Interviewer: The target is a lipoprotein SmpA/OmlA domain-containing protein from a Flammeovirgaceae bacterium: MINHILLYKPNIDKLSTKTFILSIKFKYFAYLVVVLCSCYPTPKVQGFDQNQWEKDLVECNNYRTKQGAPLLINQKDVVLGSNQNEIISLLGSPTKQRLDKRNRKFFFYQLNCENTIELSIRFNAIGAAKEIMIVN

The starting nanobody, numbered sequentially along its chain, is: QVKLQESGGGLVQPGGSLRLSCASSVPISSLVAMGWYRQAPGKQRELVAGIYSSGSTSYADSVKGRFTISRDDAKNTVFLQMNSLTTEDTAVYYCNAYAPADGGVNKYWGQGTQVTVSS

In silico complex, binder last:
Amino acid sequence: MINHILLYKPNIDKLSTKTFILSIKFKYFAYLVVVLCSCYPTPKVQGFDQNQWEKDLVECNNYRTKQGAPLLINQKDVVLGSNQNEIISLLGSPTKQRLDKRNRKFFFYQLNCENTIELSIRFNAIGAAKEIMIVN
Amino acid sequence: QVKLQESGGGLVQPGGSLRLSCASSVPISSLVAMGWYRQAPGKQRELVAGIYSSGSTSYADSVKGRFTISRDDAKNTVFLQMNSLTTEDTAVYYCNAYAPADGGVNKYWGQGTQVTVSS
Repeated sequence: MINHILLYKPNIDKLSTKTFILSIKFKYFAYLVVVLCSCYPTPKVQGFDQNQWEKDLVECNNYRTKQGAPLLINQKDVVLGSNQNEIISLLGSPTKQRLDKRNRKFFFYQLNCENTIELSIRFNAIGAAKEIMIVN
Repeated sequence: QVKLQESGGGLVQPGGSLRLSCASSVPISSLVAMGWYRQAPGKQRELVAGIYSSGSTSYADSVKGRFTISRDDAKNTVFLQMNSLTTEDTAVYYCNAYAPADGGVNKYWGQGTQVTVSS
């Protein structure tokens, strides 16, 4: 009786308790590290080339009008709902920003080097993209 | 207003090297792009190299592998390292910047620096 209780309880409980506490601390540490390493996601627009999009303002290769903007419009479900930082992560800084008289925030992206075509993104009051369209 | 100041031009023998610098009056991190154009006598101004806010670069085919564009944001300066120079590289080299503006981008130019490659 005593030998069974002493051998089982001291060794098993003591070892199990320390192992369990250490496992819990390690699990919470791993969870905390994962949370702290969360990246701000860029919206995934299939076939969209961010490098070509950026360079087109200077190099004038018609990427934005012929490929980039159509991809964004055709995949707007991926773009809508994004906040301003997510849009900037995808498209870079807008060439123009505006607040209208209803305090709606707009991003405009120049689509051609003549600056006759723009992409417009409207944000709602909580900063989520709600409209994306081409404006002539 | 963006003011650009080029330096580092001069006379060099074929096969030699030069390093051009372009200092900006504004943080270059606020610009869409900076770059170098050149104009030889009797020719149109042409893009040589560009560097974008992302760090991406572009080069003219005639300079790829010989020229390197880089930036130092702390110094507000863009550099063009020019190696293996030939007489075909003789031109006035202009620094250029593209800045955000209401309704598009504004282009700014430096005054140019002469590069002469001659025996």

Designer: Every structure and binding effect here comes from computation rather than measurement.

Interviewer: What happens with p.Ala33Trp in CDR1 and p.Tyr52Gln in CDR2? Ala33 grazes the target's Val58, while Tyr52 lies against its helical Glu54, Lys55 and Val58 and hydrogen-bonds to Glu59.

Designer: The variant ranks worse, and the model cannot place it reliably. Losing the aromatic ring or crowding Val58 with tryptophan could each be responsible.

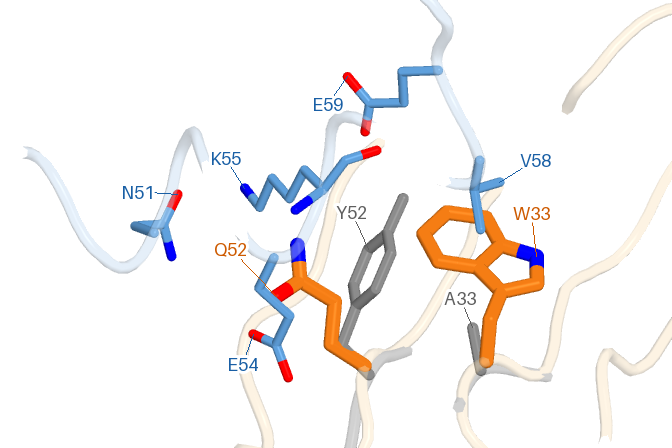
Substitutions p.Tyr52Gln and p.Ala33Trp overlaid on the parent's pose near target Asn51, Glu54, Lys55, Val58 and Glu59, with old side chains gray, new ones orange and target residues blue. Throughout, dashed lines are the polar contacts of just the one model drawn; some don't hold up in repeat predictions, and the text doesn't count them.

Interviewer: And p.Ser56Lys, where the CDR2 serine hydrogen-bonds to the target's Asn51?

Designer: Predicted binding is weaker, and the docking is uncertain. A long, positive side chain may fit poorly so near the target's Lys55.

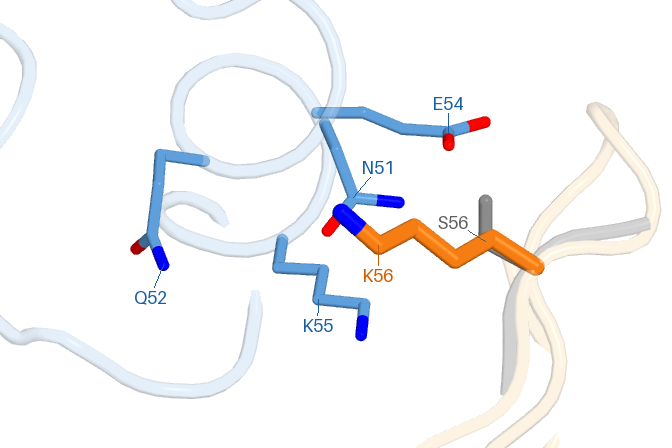
Substitution p.Ser56Lys overlaid on the parent's pose, with target Asn51, Gln52, Glu54 and Lys55.

Interviewer: In CDR3, Tyr98 rests on the target's Val58 and Asp102 brushes its Lys96. How do p.Tyr98His and p.Asp102Asn fare together?

Designer: Computed binding goes up, and this becomes the parent sequence. His98 still presents a ring to Val58, and Asn102 still only brushes Lys96. The contacts don't explain the gain or show which substitution matters.

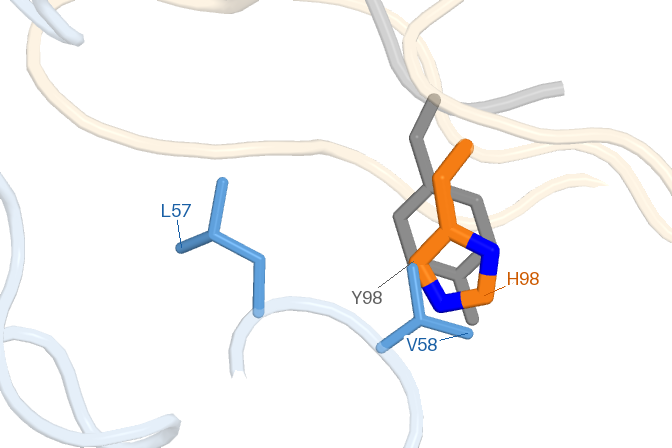
Substitution p.Tyr98His beside target Leu57 and Val58.

Interviewer: Take p.Ser58Tyr, p.His98Met, p.Asn102Asp and p.Gly104His. Ser58, in CDR2, hydrogen-bonds to the target's Glu59. In CDR3, His98 meets target Val58, Asn102 skims Lys96, and Gly104 skims Thr95, Gln110 and Asn115.

Designer: That variant is far less likely to bind, by the model, and has no dependable placement. Larger side chains at binder positions 58 and 104 might clash, but the effects can't be separated.

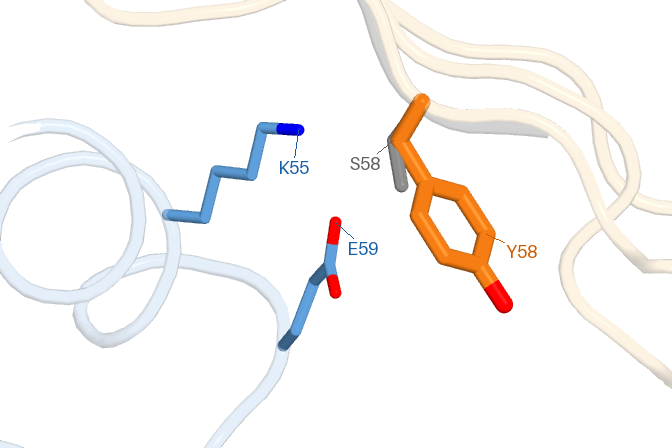
Substitution p.Ser58Tyr overlaid on the parent's pose, with target Lys55 and Glu59.

Interviewer: What about p.Ala33Ser alone, at the edge of the target's Val58?

Designer: It ranks better and is carried forward. Serine touches Val58 just as lightly, so the contacts offer no clear reason. It stays small while adding a hydroxyl, which may suit the interface rim.

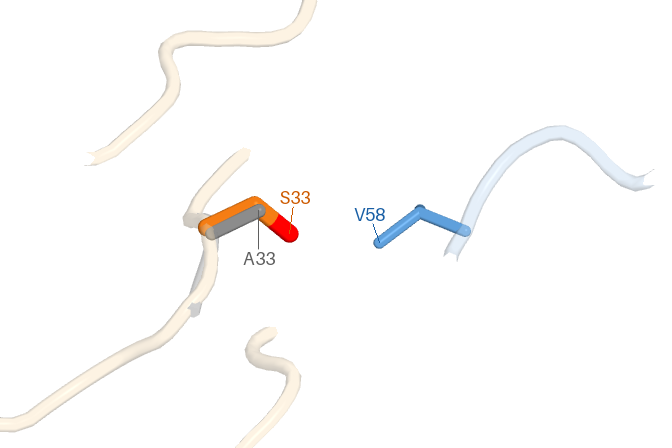
Substitution p.Ala33Ser beside target Val58.

Interviewer: Pro100 in CDR3 has no consistent contact with the target. What does p.Pro100Phe do?

Designer: Predicted binding is stronger, so the parent sequence gains Phe100. Its ring settles against the target's Leu57, loop residues Ser93 and Pro94, and strand residue Thr95. Elsewhere, binder Ser53 gains a backbone hydrogen bond to Glu54, while Tyr52 loses its packing against Glu59 and Gly103 loses a backbone bond to Thr95. A hydrophobic side chain reaching unused surface probably outweighs those losses, though removing proline may also free the loop.

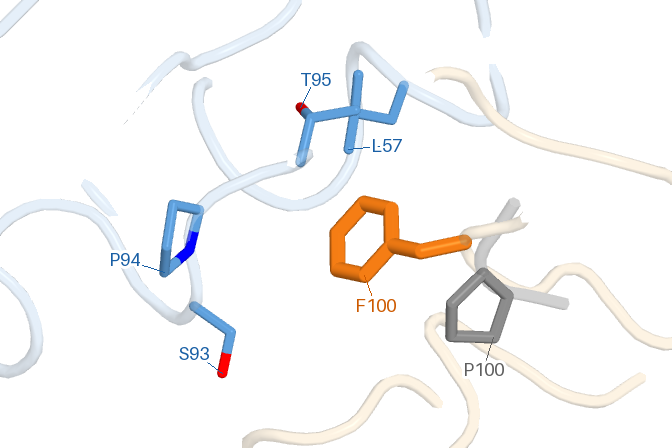
Substitution p.Pro100Phe with target Leu57, Ser93, Pro94 and Thr95.

Interviewer: The binder's Ser58 now hydrogen-bonds to both Lys55 and Glu59 on the target. What follows from p.Ser58Ala?

Designer: Computed binding goes down. Alanine makes only faint contact with either residue. Removing the hydroxyl probably leaves these charged groups a less suitable neighbor.

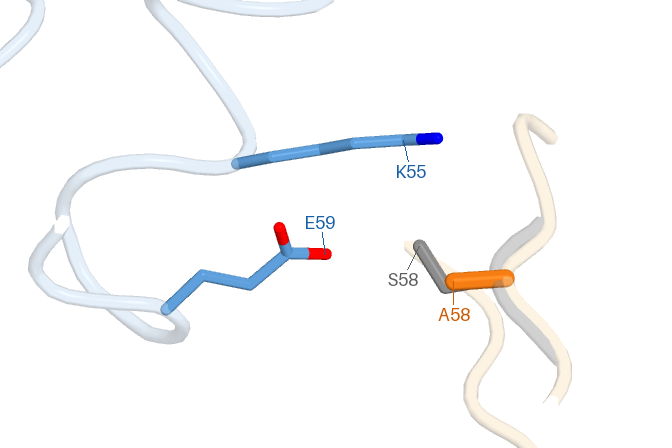
Substitution p.Ser58Ala with target Lys55 and Glu59.

Interviewer: Consider p.Tyr52Ser with p.Ser54Ala. Tyr52 covers the target's Glu54, Lys55 and Val58 and bonds to Glu59, while Ser54 in CDR2 makes backbone and side-chain hydrogen bonds to Glu54.

Designer: The pair ranks far worse, and the model settles on no clear arrangement. Serine cannot span the helix as tyrosine does, and alanine has no hydroxyl for Glu54. Either loss could matter.

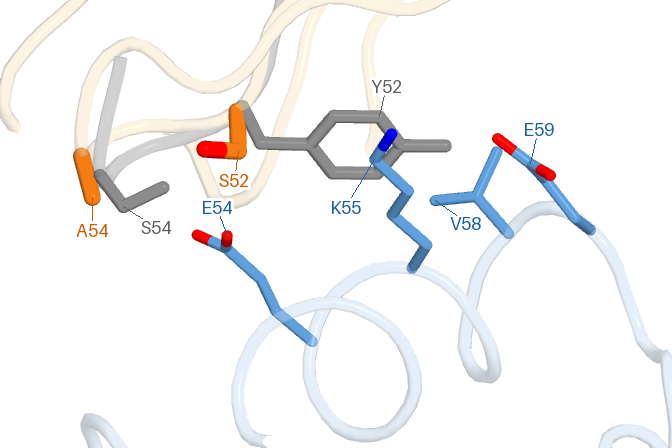
Substitutions p.Tyr52Ser and p.Ser54Ala overlaid on the parent's pose, with target Glu54, Lys55, Val58 and Glu59.

Interviewer: How does p.Ser58Asn compare with the serine that bridges the target's Lys55 and Glu59?

Designer: Predicted binding is far weaker. Asparagine keeps a hydrogen bond to Glu59 but loses Lys55. Since alanine keeps neither and suffers less, the missing bond can't be the whole explanation. The larger amide may fit awkwardly.

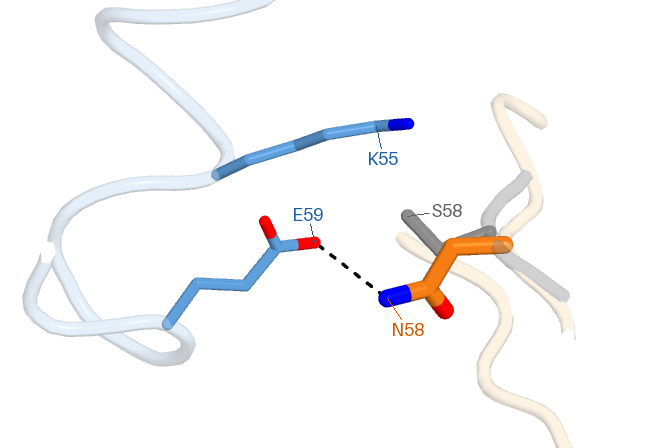
Substitution p.Ser58Asn with target Lys55 and Glu59.

Interviewer: And p.Ser58Thr, against the same charged pair?

Designer: Computed binding is about unchanged, and the parent sequence keeps serine. Threonine only grazes Lys55 and Glu59, so those particular hydrogen bonds seem dispensable. A small side chain with a hydroxyl appears to suit the position, though the contacts don't show why threonine outdoes alanine.

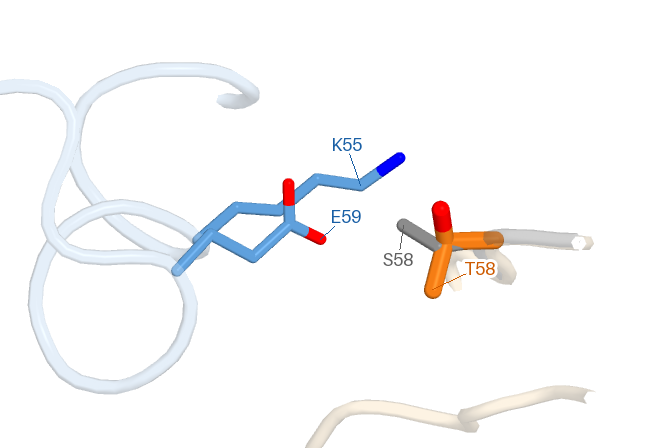
Substitution p.Ser58Thr with target Lys55 and Glu59.

Interviewer: What of p.Val32Ile, p.Ser54Asp, p.Thr57Tyr and p.His98Asn? Val32 in CDR1 lightly touches the target's Leu57 and Val58, and His98 rests on Val58. In CDR2, Ser54 bonds to target Glu54, and Thr57 makes a backbone bond to Lys55.

Designer: By the model, this variant is much less likely to bind, and its position is unresolved. Aspartate could repel Glu54, and asparagine removes the ring from Val58, but no substitution is isolated.

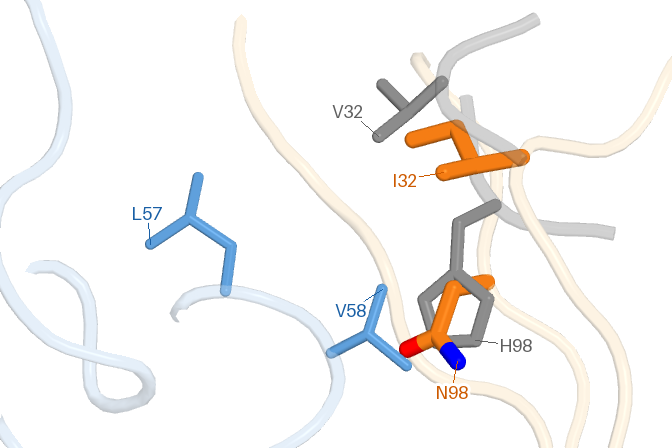
Substitutions p.His98Asn and p.Val32Ile overlaid on the parent's pose, with target Leu57 and Val58.

Interviewer: Suppose p.Tyr52Val accompanies p.Val105Ile. Tyr52 has its contacts with target Glu54, Lys55, Val58 and Glu59, and Val105 in CDR3 leans on target Leu57.

Designer: Computed binding goes down sharply, with no trustworthy docking. Valine lacks tyrosine's reach and its hydroxyl for Glu59. I suspect that more than the conservative isoleucine, although Tyr52 is never replaced alone.

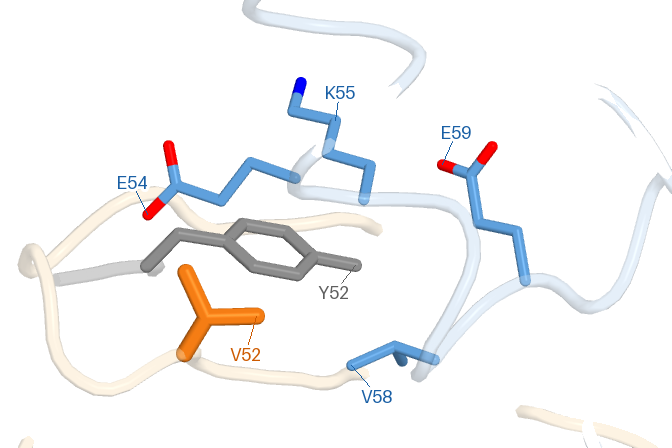
Substitution p.Tyr52Val overlaid on the parent's pose, with target Glu54, Lys55, Val58 and Glu59.

Interviewer: Then p.Ser53Arg and p.Gly55Asn in CDR2 come with p.Phe100Leu and p.Ala101Arg in CDR3. Ser53 has a backbone bond to the target's Glu54, Phe100 covers its Leu57, Ser93, Pro94 and Thr95, and Gly55 and Ala101 make no lasting contact. The result?

Designer: The variant ranks better and becomes the parent sequence. Arg53 keeps the backbone bond and reaches target Ser93 with another hydrogen bond. Leu100 sits against Ser93 alone, while Asn55 and Arg101 find no regular partner. Binder Val32 now nestles against Leu57, and Tyr52 regains its packing against Glu59. Arginine's reach and the rearranged packing may both help, but credit belongs to the set.

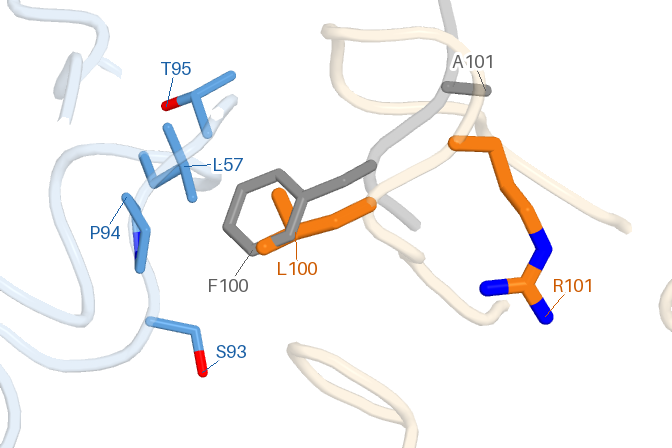
Substitutions p.Phe100Leu and p.Ala101Arg with target Leu57, Ser93, Pro94 and Thr95.

Interviewer: What if p.Arg53Ser joins p.Ser58Asn? Arg53 bonds to the target's Glu54 and Ser93, and Ser58 to its Lys55 and Glu59.

Designer: Predicted binding is weaker. Ser53 bonds to Glu54 through backbone and side chain but gives up Ser93, and Asn58 again holds only Glu59. That asparagine is already unfavorable alone, so this doesn't establish what Arg53 contributes.

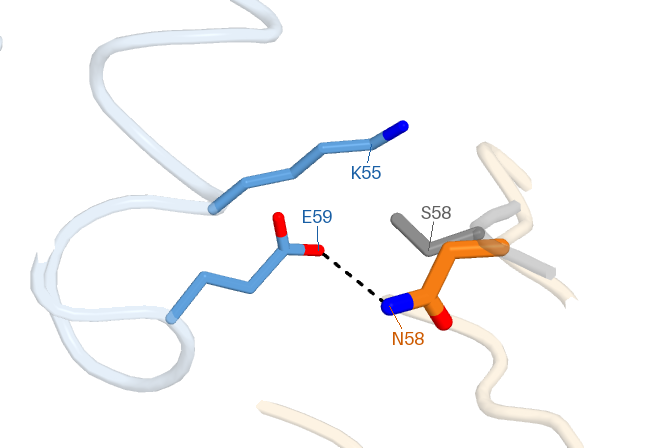
Substitution p.Ser58Asn with target Lys55 and Glu59.

Interviewer: The binder's Ser56 now hydrogen-bonds to the target's Lys55. What comes of p.Ser56Thr?

Designer: It ranks worse. Threonine bonds to target Asn51 instead and presses against Asn51 and Lys55, while binder Arg53 loses its backbone bond to Glu54. The extra methyl may nudge CDR2 out of position. Together with the lysine result, this suggests little room beyond serine.

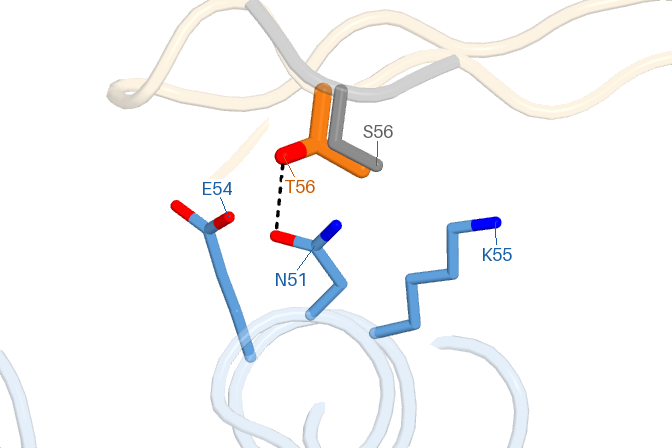
Substitution p.Ser56Thr with target Asn51, Glu54 and Lys55.

Interviewer: Which design comes out best overall?

Designer: The one carrying p.Ala33Ser, p.Ser53Arg, p.Gly55Asn, p.Tyr98His, p.Pro100Leu, p.Ala101Arg and p.Asp102Asn. Its predicted binding is far stronger than the starting nanobody's, and its interface is modelled with confidence.

Its sequence is: QVKLQESGGGLVQPGGSLRLSCASSVPISSLVSMGWYRQAPGKQRELVAGIYRSNSTSYADSVKGRFTISRDDAKNTVFLQMNSLTTEDTAVYYCNAHALRNGGVNKYWGQGTQVTVSS

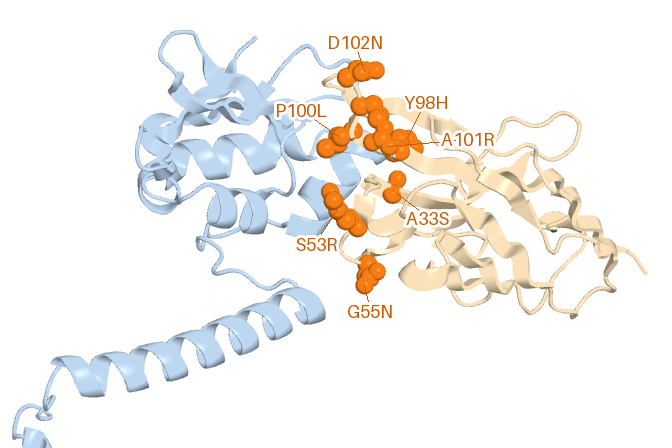
The final complex, with the target pale blue, the binder pale orange and side chains that differ from the start as orange spheres.

Interviewer: So what does this target want from a binder?

Designer: The predictions favor a CDR2 closely fitted to the target's helical Glu54, Lys55, Val58 and Glu59. On the binder, that means aromatic, hydroxyl-bearing Tyr52, serines at 54 and 56, a backbone bond from Thr57, and serine or threonine at 58.

Alongside, they favor the binder's Val32 and Val105 against target Leu57, a ring such as His98 against Val58, and a small serine at 33. A hydrophobic residue at 100 reaches the target's Ser93 loop, as does Arg53, though arginine's own benefit is unproven.

Avoid lysine or threonine at binder position 56, and alanine or especially asparagine at 58. Replacing Tyr52 or Ser54, or adding bulk at 33, also looks risky, although that evidence comes only from combined substitutions.